A nanobody against a winged helix-turn-helix regulator

The site posed a problem of mixed chemistry: its helices placed charged lysine, arginine, aspartate and glutamate beside nonpolar leucine, isoleucine and valine. A binder had to cover the greasy patches without burying charges that lacked a partner. The target was a winged helix-turn-helix transcriptional regulator, possibly a single domain of it, from an Armatimonadota bacterium. All structures and outcomes here came from computation, and no binding was measured.

Target sequence: MNTETVERVASLFGALSNPTRILIVREIIKEPLNVTAVTERLQIGQSSASQHLAVLERVGLIKVTRSGTSRIYEVRGPRVAKMVDTAEEFCIVHGLRGVPDATEMPEDV

Starting nanobody: QVQLQESGGGLVQPGGSLRLSCAASGTDIKYNFMGWYRQAPGKERELVASIGFTGTIYYAESVEGRFTISRDNVKNTLYLQMNSLKPEDTAMYYCRDFYSGSWGQGTQVTVSS

Folding the sequences together gives this model.
């Protein structure tokens, strides 16, 4: 694996190293969403949602298309869902304490 | 609120079969990582099988080849088909939704000679 590929893989994992971005990807896996839908589902501000979406789009985990005046975000392909699912399985099977349930984060941080 | 209700436990002879069901409400399990745990008297609860939202499946070594996890997304129900049951499979079996962290109440499986 060459240096450029290693750095791109590292950037991809950097984009997923944030709990809010994991949750955003999980929601977009279900269906394409605009920023407003992301803010409603995640209970976060629009500025925060836009920043997270930009990070995910920049590394190629999600793509944006225009529908009228709205930007619609969807996963780049089915391998994104597989990547997230595999990571969750790994943590569940090995009982890792560093991966809390998403619903056990009641405080906005 | 997420609620999970297990059923299908009972008394069975060695070599017999049972199918456990876990009916879910308050969540759509097709988007959740789901699992079956079991707890024998005096032992810690252990993961028996799990199924991810893309269909990735895990089985504990002790049940591999004998148990099959599946789900029906229309009925919103998780299943555990248990074949070739052994006395060592005797335990309370629990359904878990890993996304919410919720547990069901459990269903007893007893395998006696």
């Amino acid at each position: 694996m060459n240096t450029e590929t290693v750095e791109r893989v590292a950037s991809l994992f950097g984009a997923l190293s944030n709990p809010t971005r994991i949750l955003i990807v999980r929601e977009i896996i279900k269906e394409p969403l605009n920023v407003t839908a992301v803010t409603e589902r995640l209970q976060i501000g629009q500025s925060s949602a836009s920043q997270h979406l930009a990070v995910l789009e920049r590394v190629g985990l999600i793509k944006v298309t225009r529908s009228g005046t709205s930007r619609i975000y969807e996963v780049r392909g089915p391998r994104v869902a597989k990547m997230v699912d595999t990571a969750e399985e790994f943590c569940i099977v090995h009982g890792l304490r560093g991966v809390p349930d998403a619903t056990e984060m009641p405080e906005d941080v | 609120q997420v609620q999970l209700q297990e059923s299908g436990g009972g008394l069975v002879q060695p070599g017999g079969s049972l199918r456990l069901s876990c009916a879910a409400s308050g969540t759509d399990i097709k988007y959740n990582f789901m699992g079956w745990y079991r707890q024998a008297p005096g032992k810690e609860r252990e993961l028996v099988a799990s199924i991810g939202f893309t269909g990735t499946i895990y089985y504990a070594e002790s049940v591999e080849g004998r148990f099959t996890i599946s789900r029906d997304n229309v009925k919103n129900t998780l299943y555990l088909q248990m074949n070739s049951l052994k006395p060592e499979d005797t335990a309370m079996y629990y359904c878990r939704d890993f996304y919410s962290g919720s547990w069901g109440q459990g269903t007893q499986v007893t395998v006696s000679s």

Numbering ran sequentially along each chain, without an antibody numbering scheme. The nanobody initially met the target through Y31 and F33 in its first binding loop (CDR1), F53, T54, T56 and Y58 in CDR2, F98 and Y99 in CDR3, and framework L47. Every replacement was made in the nanobody, and each candidate was built from and compared with the current lead, beginning with the starting design.

Candidate 1. T56Y was predicted to be severely damaging. In CDR2, T56 had hydrogen-bonded to target K82 and D85. Tyrosine carries its hydroxyl much farther out, on a rigid ring that may not have fitted here. No reliable pose emerged, so its contacts were unknown.

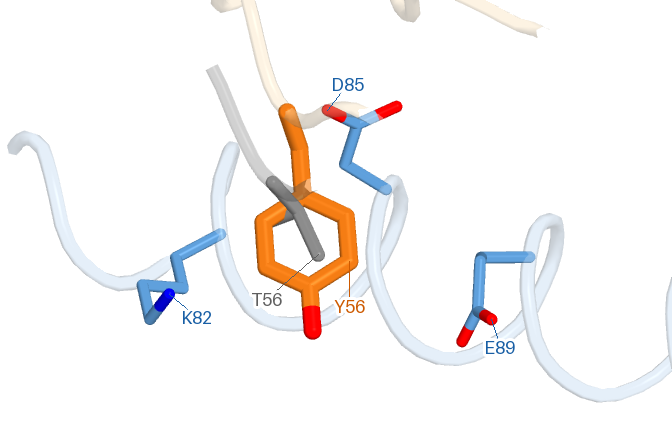
T56Y beside target K82, D85 and E89, with the old side chain gray, the new one orange and target residues blue. These views use one predicted model apiece and draw its polar contacts as dashes; a bond that most other predictions lack is treated as absent in the text.

Candidate 2. T54D+G55H made binding far less likely, by the model, and left the pose uncertain. In CDR2, T54 had packed against target A81, K82 and D85, hydrogen-bonding to D85 through side chain and backbone, while G55 only grazed D85. Aspartate might have repelled D85, or histidine might have crowded the loop, but the two effects could not be separated.

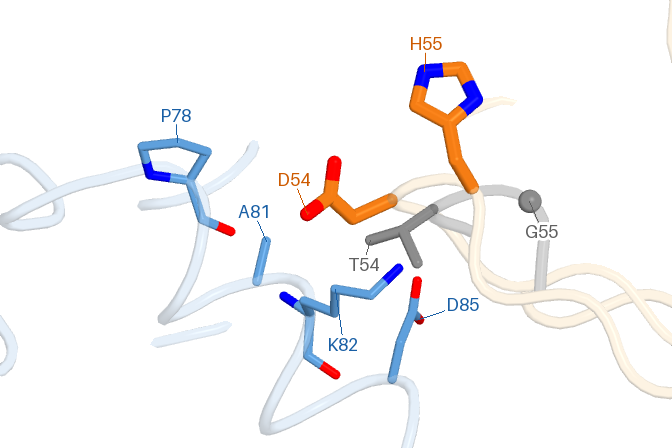
T54D+G55H near target A81, K82 and D85.

Candidate 3. Y31G was expected to hurt greatly. This CDR1 tyrosine had rested against target K30, with a backbone hydrogen bond to target R26. Glycine removed the ring and probably loosened the loop, and the model could no longer place the binder with confidence.

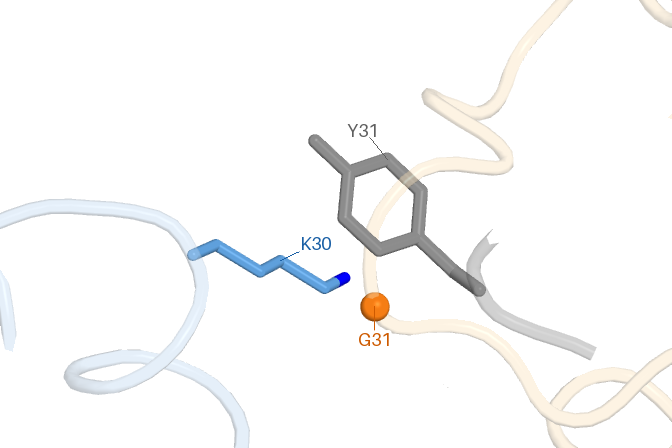
Y31G next to target K30.

Candidate 4. With F33L+Y58R, the prediction was heavy damage and no dependable pose. F33 in CDR1 had packed against target E88, E89 and I92, and Y58 in CDR2 against target V93. Arginine seemed a poor partner for valine, though either replacement could have been responsible.

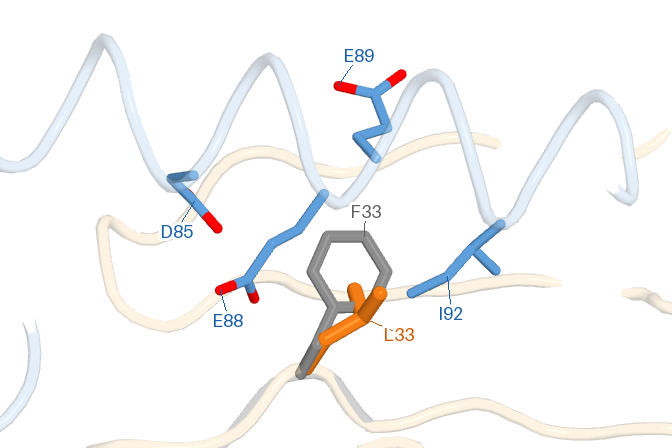
F33L, laid onto the earlier design's pose, near target E88, E89 and I92.

Candidate 5. Y58V was far less likely to bind, by the model. No trustworthy pose remained, but short, branched valine plausibly could not reach target V93 as tyrosine had. Being nonpolar was evidently insufficient.

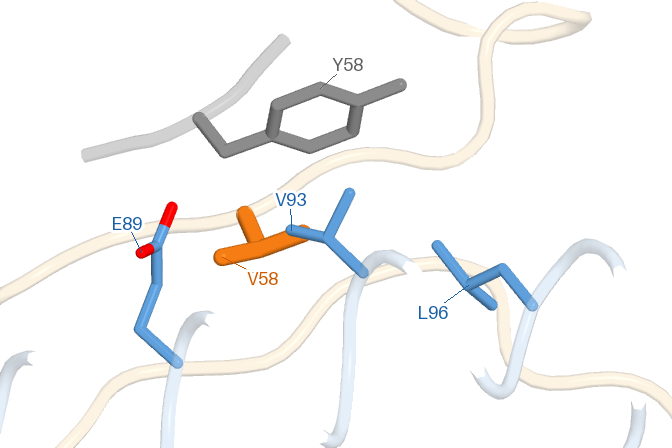
Y58V near target E89, V93 and L96.

Candidate 6. Y31V was predicted to be very damaging, again without a settled pose. Valine offered more surface than glycine, yet lacked the broad ring that had lain against target K30. Together, the two replacements suggested that this position needed a large side chain.

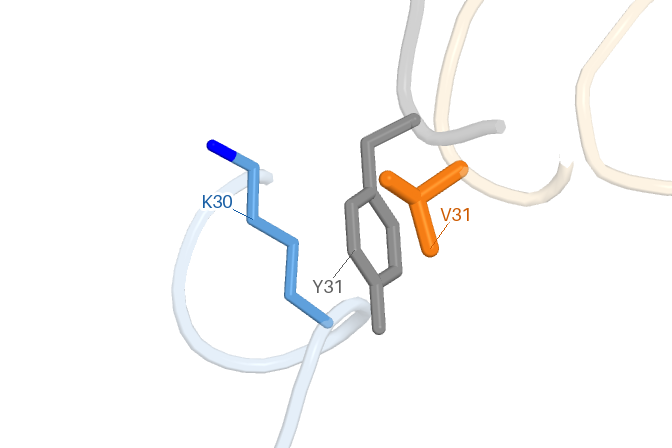
Y31V beside target K30.

Candidate 7. Y99W was predicted to be tolerated, with no clear gain. Both rings at this CDR3 position packed against target R26, whose flat, charged end suits aromatic partners. The larger ring found no additional partner, and the starting design remained the current lead.

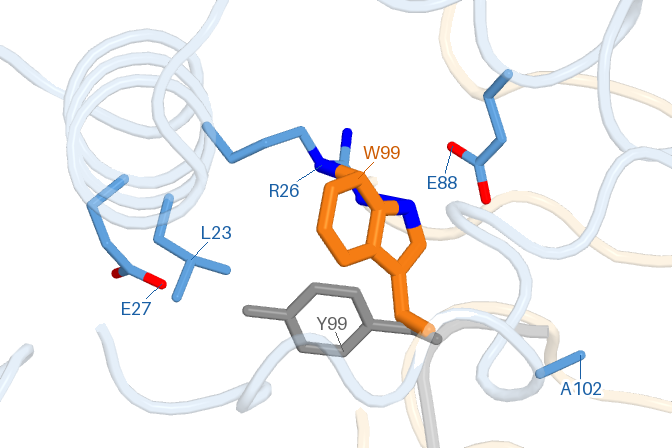
Y99W near target L23, R26 and E27.

Candidate 8. T56L was expected to help and became the current lead. Threonine's hydrogen bonds to target K82 and D85 gave way to leucine packing against D85, T86 and E89. Even charged residues have nonpolar carbons, and covering these may have outweighed exposed hydrogen bonds that competed with water. Elsewhere, binder Y99 gained a hydrogen bond to target E88, while binder Y31 lost its backbone bond to target R26 and binder F53 lost its packing there.

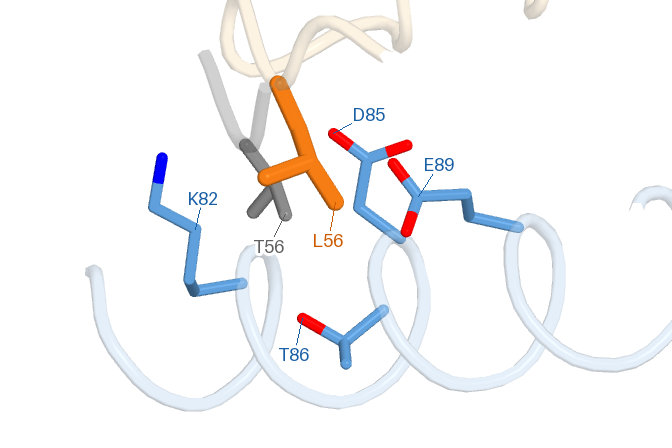
T56L among target K82, D85, T86 and E89.

Candidate 9. F33P left the predicted likelihood of binding about the same and was not kept. Where phenylalanine had packed against target E88, E89 and I92, proline only brushed E88 and I92. The pose shifted, bringing framework L47 against target I92, which perhaps compensated.

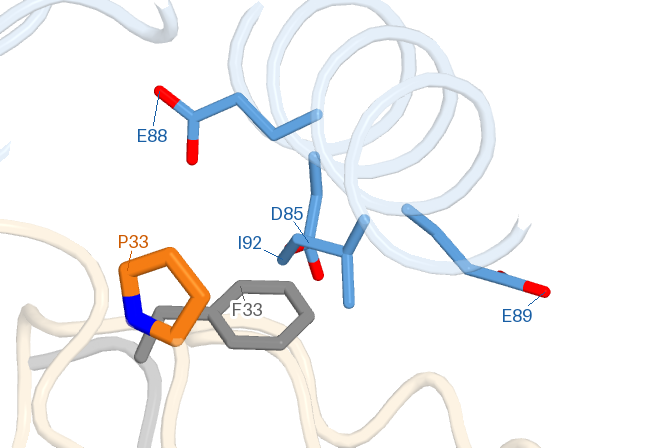
F33P near target E88, E89 and I92.

Candidate 10. G52K was expected to hurt badly. This CDR2 glycine had made only glancing contact with target D85. Lysine might in principle have paired with that acid, but no credible pose formed, possibly because there was too little room for a long side chain.

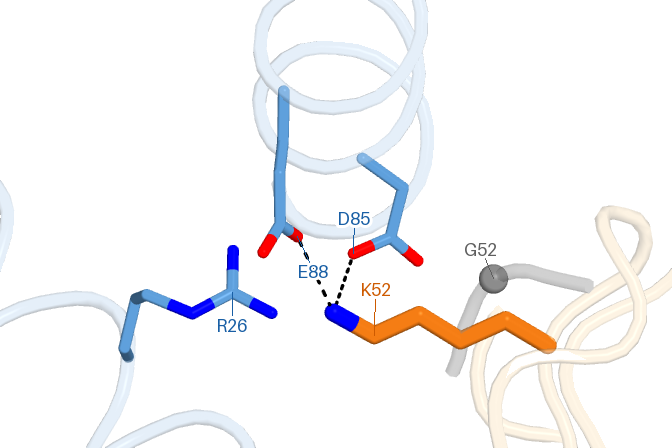
G52K near target R26, D85 and E88.

Candidate 11. Y31W+F33P was predicted to be advantageous and became the current lead. W31 kept the packing against target K30 and recovered the backbone bond to R26, while P33 packed against target E88 and I92 but gave up E89. As the pose shifted, binder L47 reached target I92 and binder Y99 lost its bond to target E88. Since F33P alone had been neutral, tryptophan probably contributed, although it may have needed the proline.

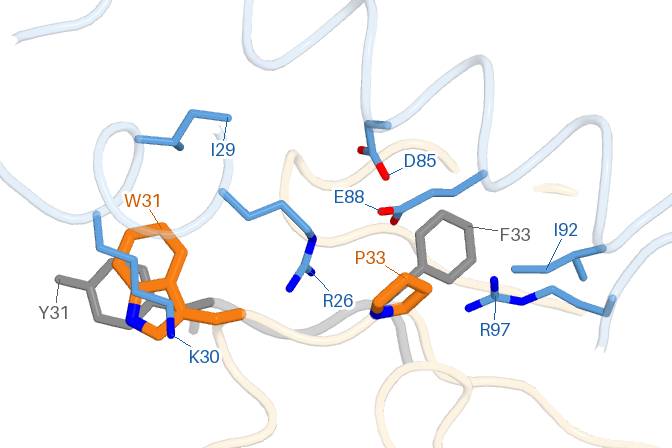
Y31W+F33P near target R26, K30, E88 and I92.

Candidate 12. Y99W made binding far more likely, by the model, and was carried forward into the current lead. Tyrosine had packed against target R26, whereas tryptophan also reached the nonpolar L23. The same replacement had been neutral in candidate 7, so the intervening changes had presumably positioned the larger ring to use that surface.

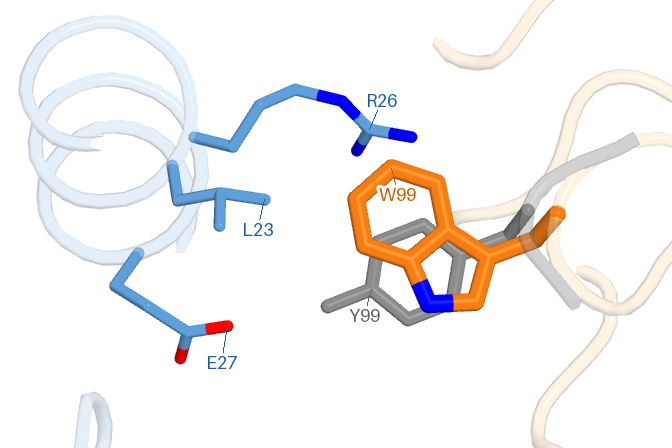
Y99W beside target L23, R26 and E27.

Candidate 13. Y58E was predicted to be strongly damaging. Glutamate still touched target V93, but the pose moved and binder L47 lost target I92. New hydrogen bonds to target E89, from binder S50 and the G52 backbone, did not make up the difference. An acid probably suited this nonpolar spot poorly compared with a ring.

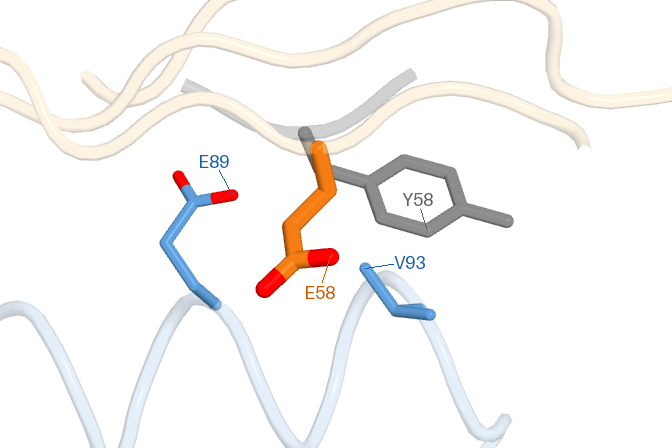
Y58E near target E89 and V93.

Candidate 14. L56F was expected to hurt considerably. Phenylalanine kept leucine's contacts with target D85 and T86 but exchanged E89 for K82. The pose shifted, and binder T54 lost a hydrogen bond that it had by then formed with target K82. As with tyrosine earlier, a ring seemed too bulky here.

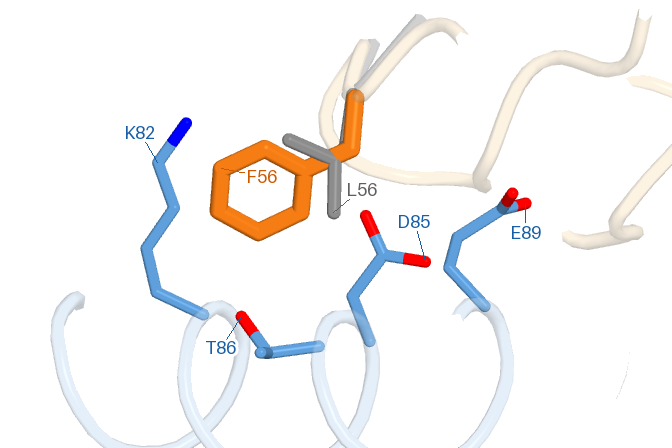
L56F among target K82, D85, T86 and E89.

Candidate 15. By the model, Y58M was much less likely to bind. Methionine preserved the contact with target V93, and in the shifted pose binder S50 gained a hydrogen bond to target E89. These contacts did not explain the decline, though tyrosine's rigid shape may have helped to orient the binder.

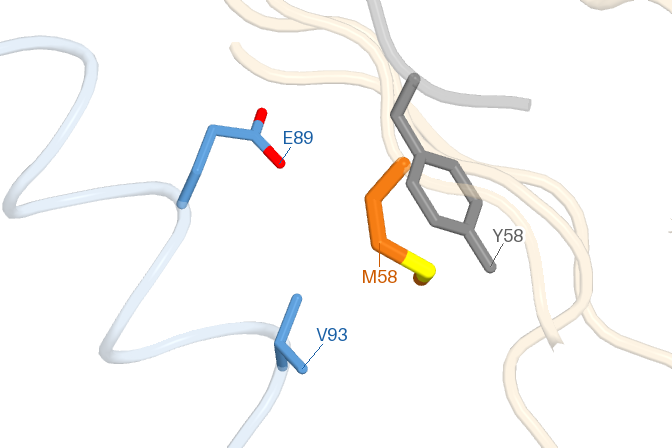
Y58M beside target E89 and V93.

Candidate 16. L56I was predicted to be tolerated, leaving the current lead unchanged. Isoleucine retained the packing against target D85, T86 and E89 and added K82, with no clear benefit. Either branched, medium-sized side chain appeared to fit.

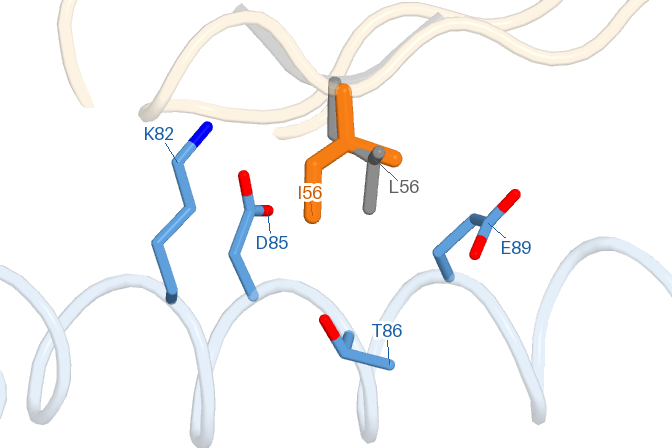
L56I among target K82, D85, T86 and E89.

The best design overall was candidate 12, carrying Y31W+F33P+T56L+Y99W. It had a confidently modelled interface and was predicted to be far more likely to bind than the start.

Final nanobody: QVQLQESGGGLVQPGGSLRLSCAASGTDIKWNPMGWYRQAPGKERELVASIGFTGLIYYAESVEGRFTISRDNVKNTLYLQMNSLKPEDTAMYYCRDFWSGSWGQGTQVTVSS

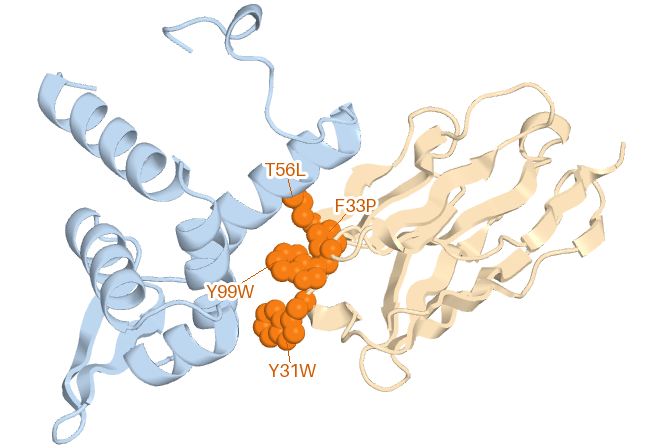
The final complex, with the target pale blue, the binder pale orange and side chains differing from the start as orange spheres.

For this target, the predictions favored large aromatics at binder position 31, against target K30, and at 99, where tryptophan could span target L23 and R26 once the other replacements were present. They favored leucine or isoleucine at 56, over target D85, T86 and E89, and tyrosine at 58, against target V93. Position 33 accepted phenylalanine or proline.

Binder F53 lay against target R26, I29, A81, V84, D85 and E88, and T54 hydrogen-bonded to target K82 and D85. Binder L47 and F98 covered target I92, with L47 also on V93. None of these four was replaced alone, so their importance was inferred from their contacts.

The predictions disfavored small residues at 31, rings at 56, lysine at 52, the T54D+G55H pair and every alternative tried at 58. Overall, they favored well-fitted nonpolar side chains laid over this charged surface, around a hydrogen-bonded anchor at target D85.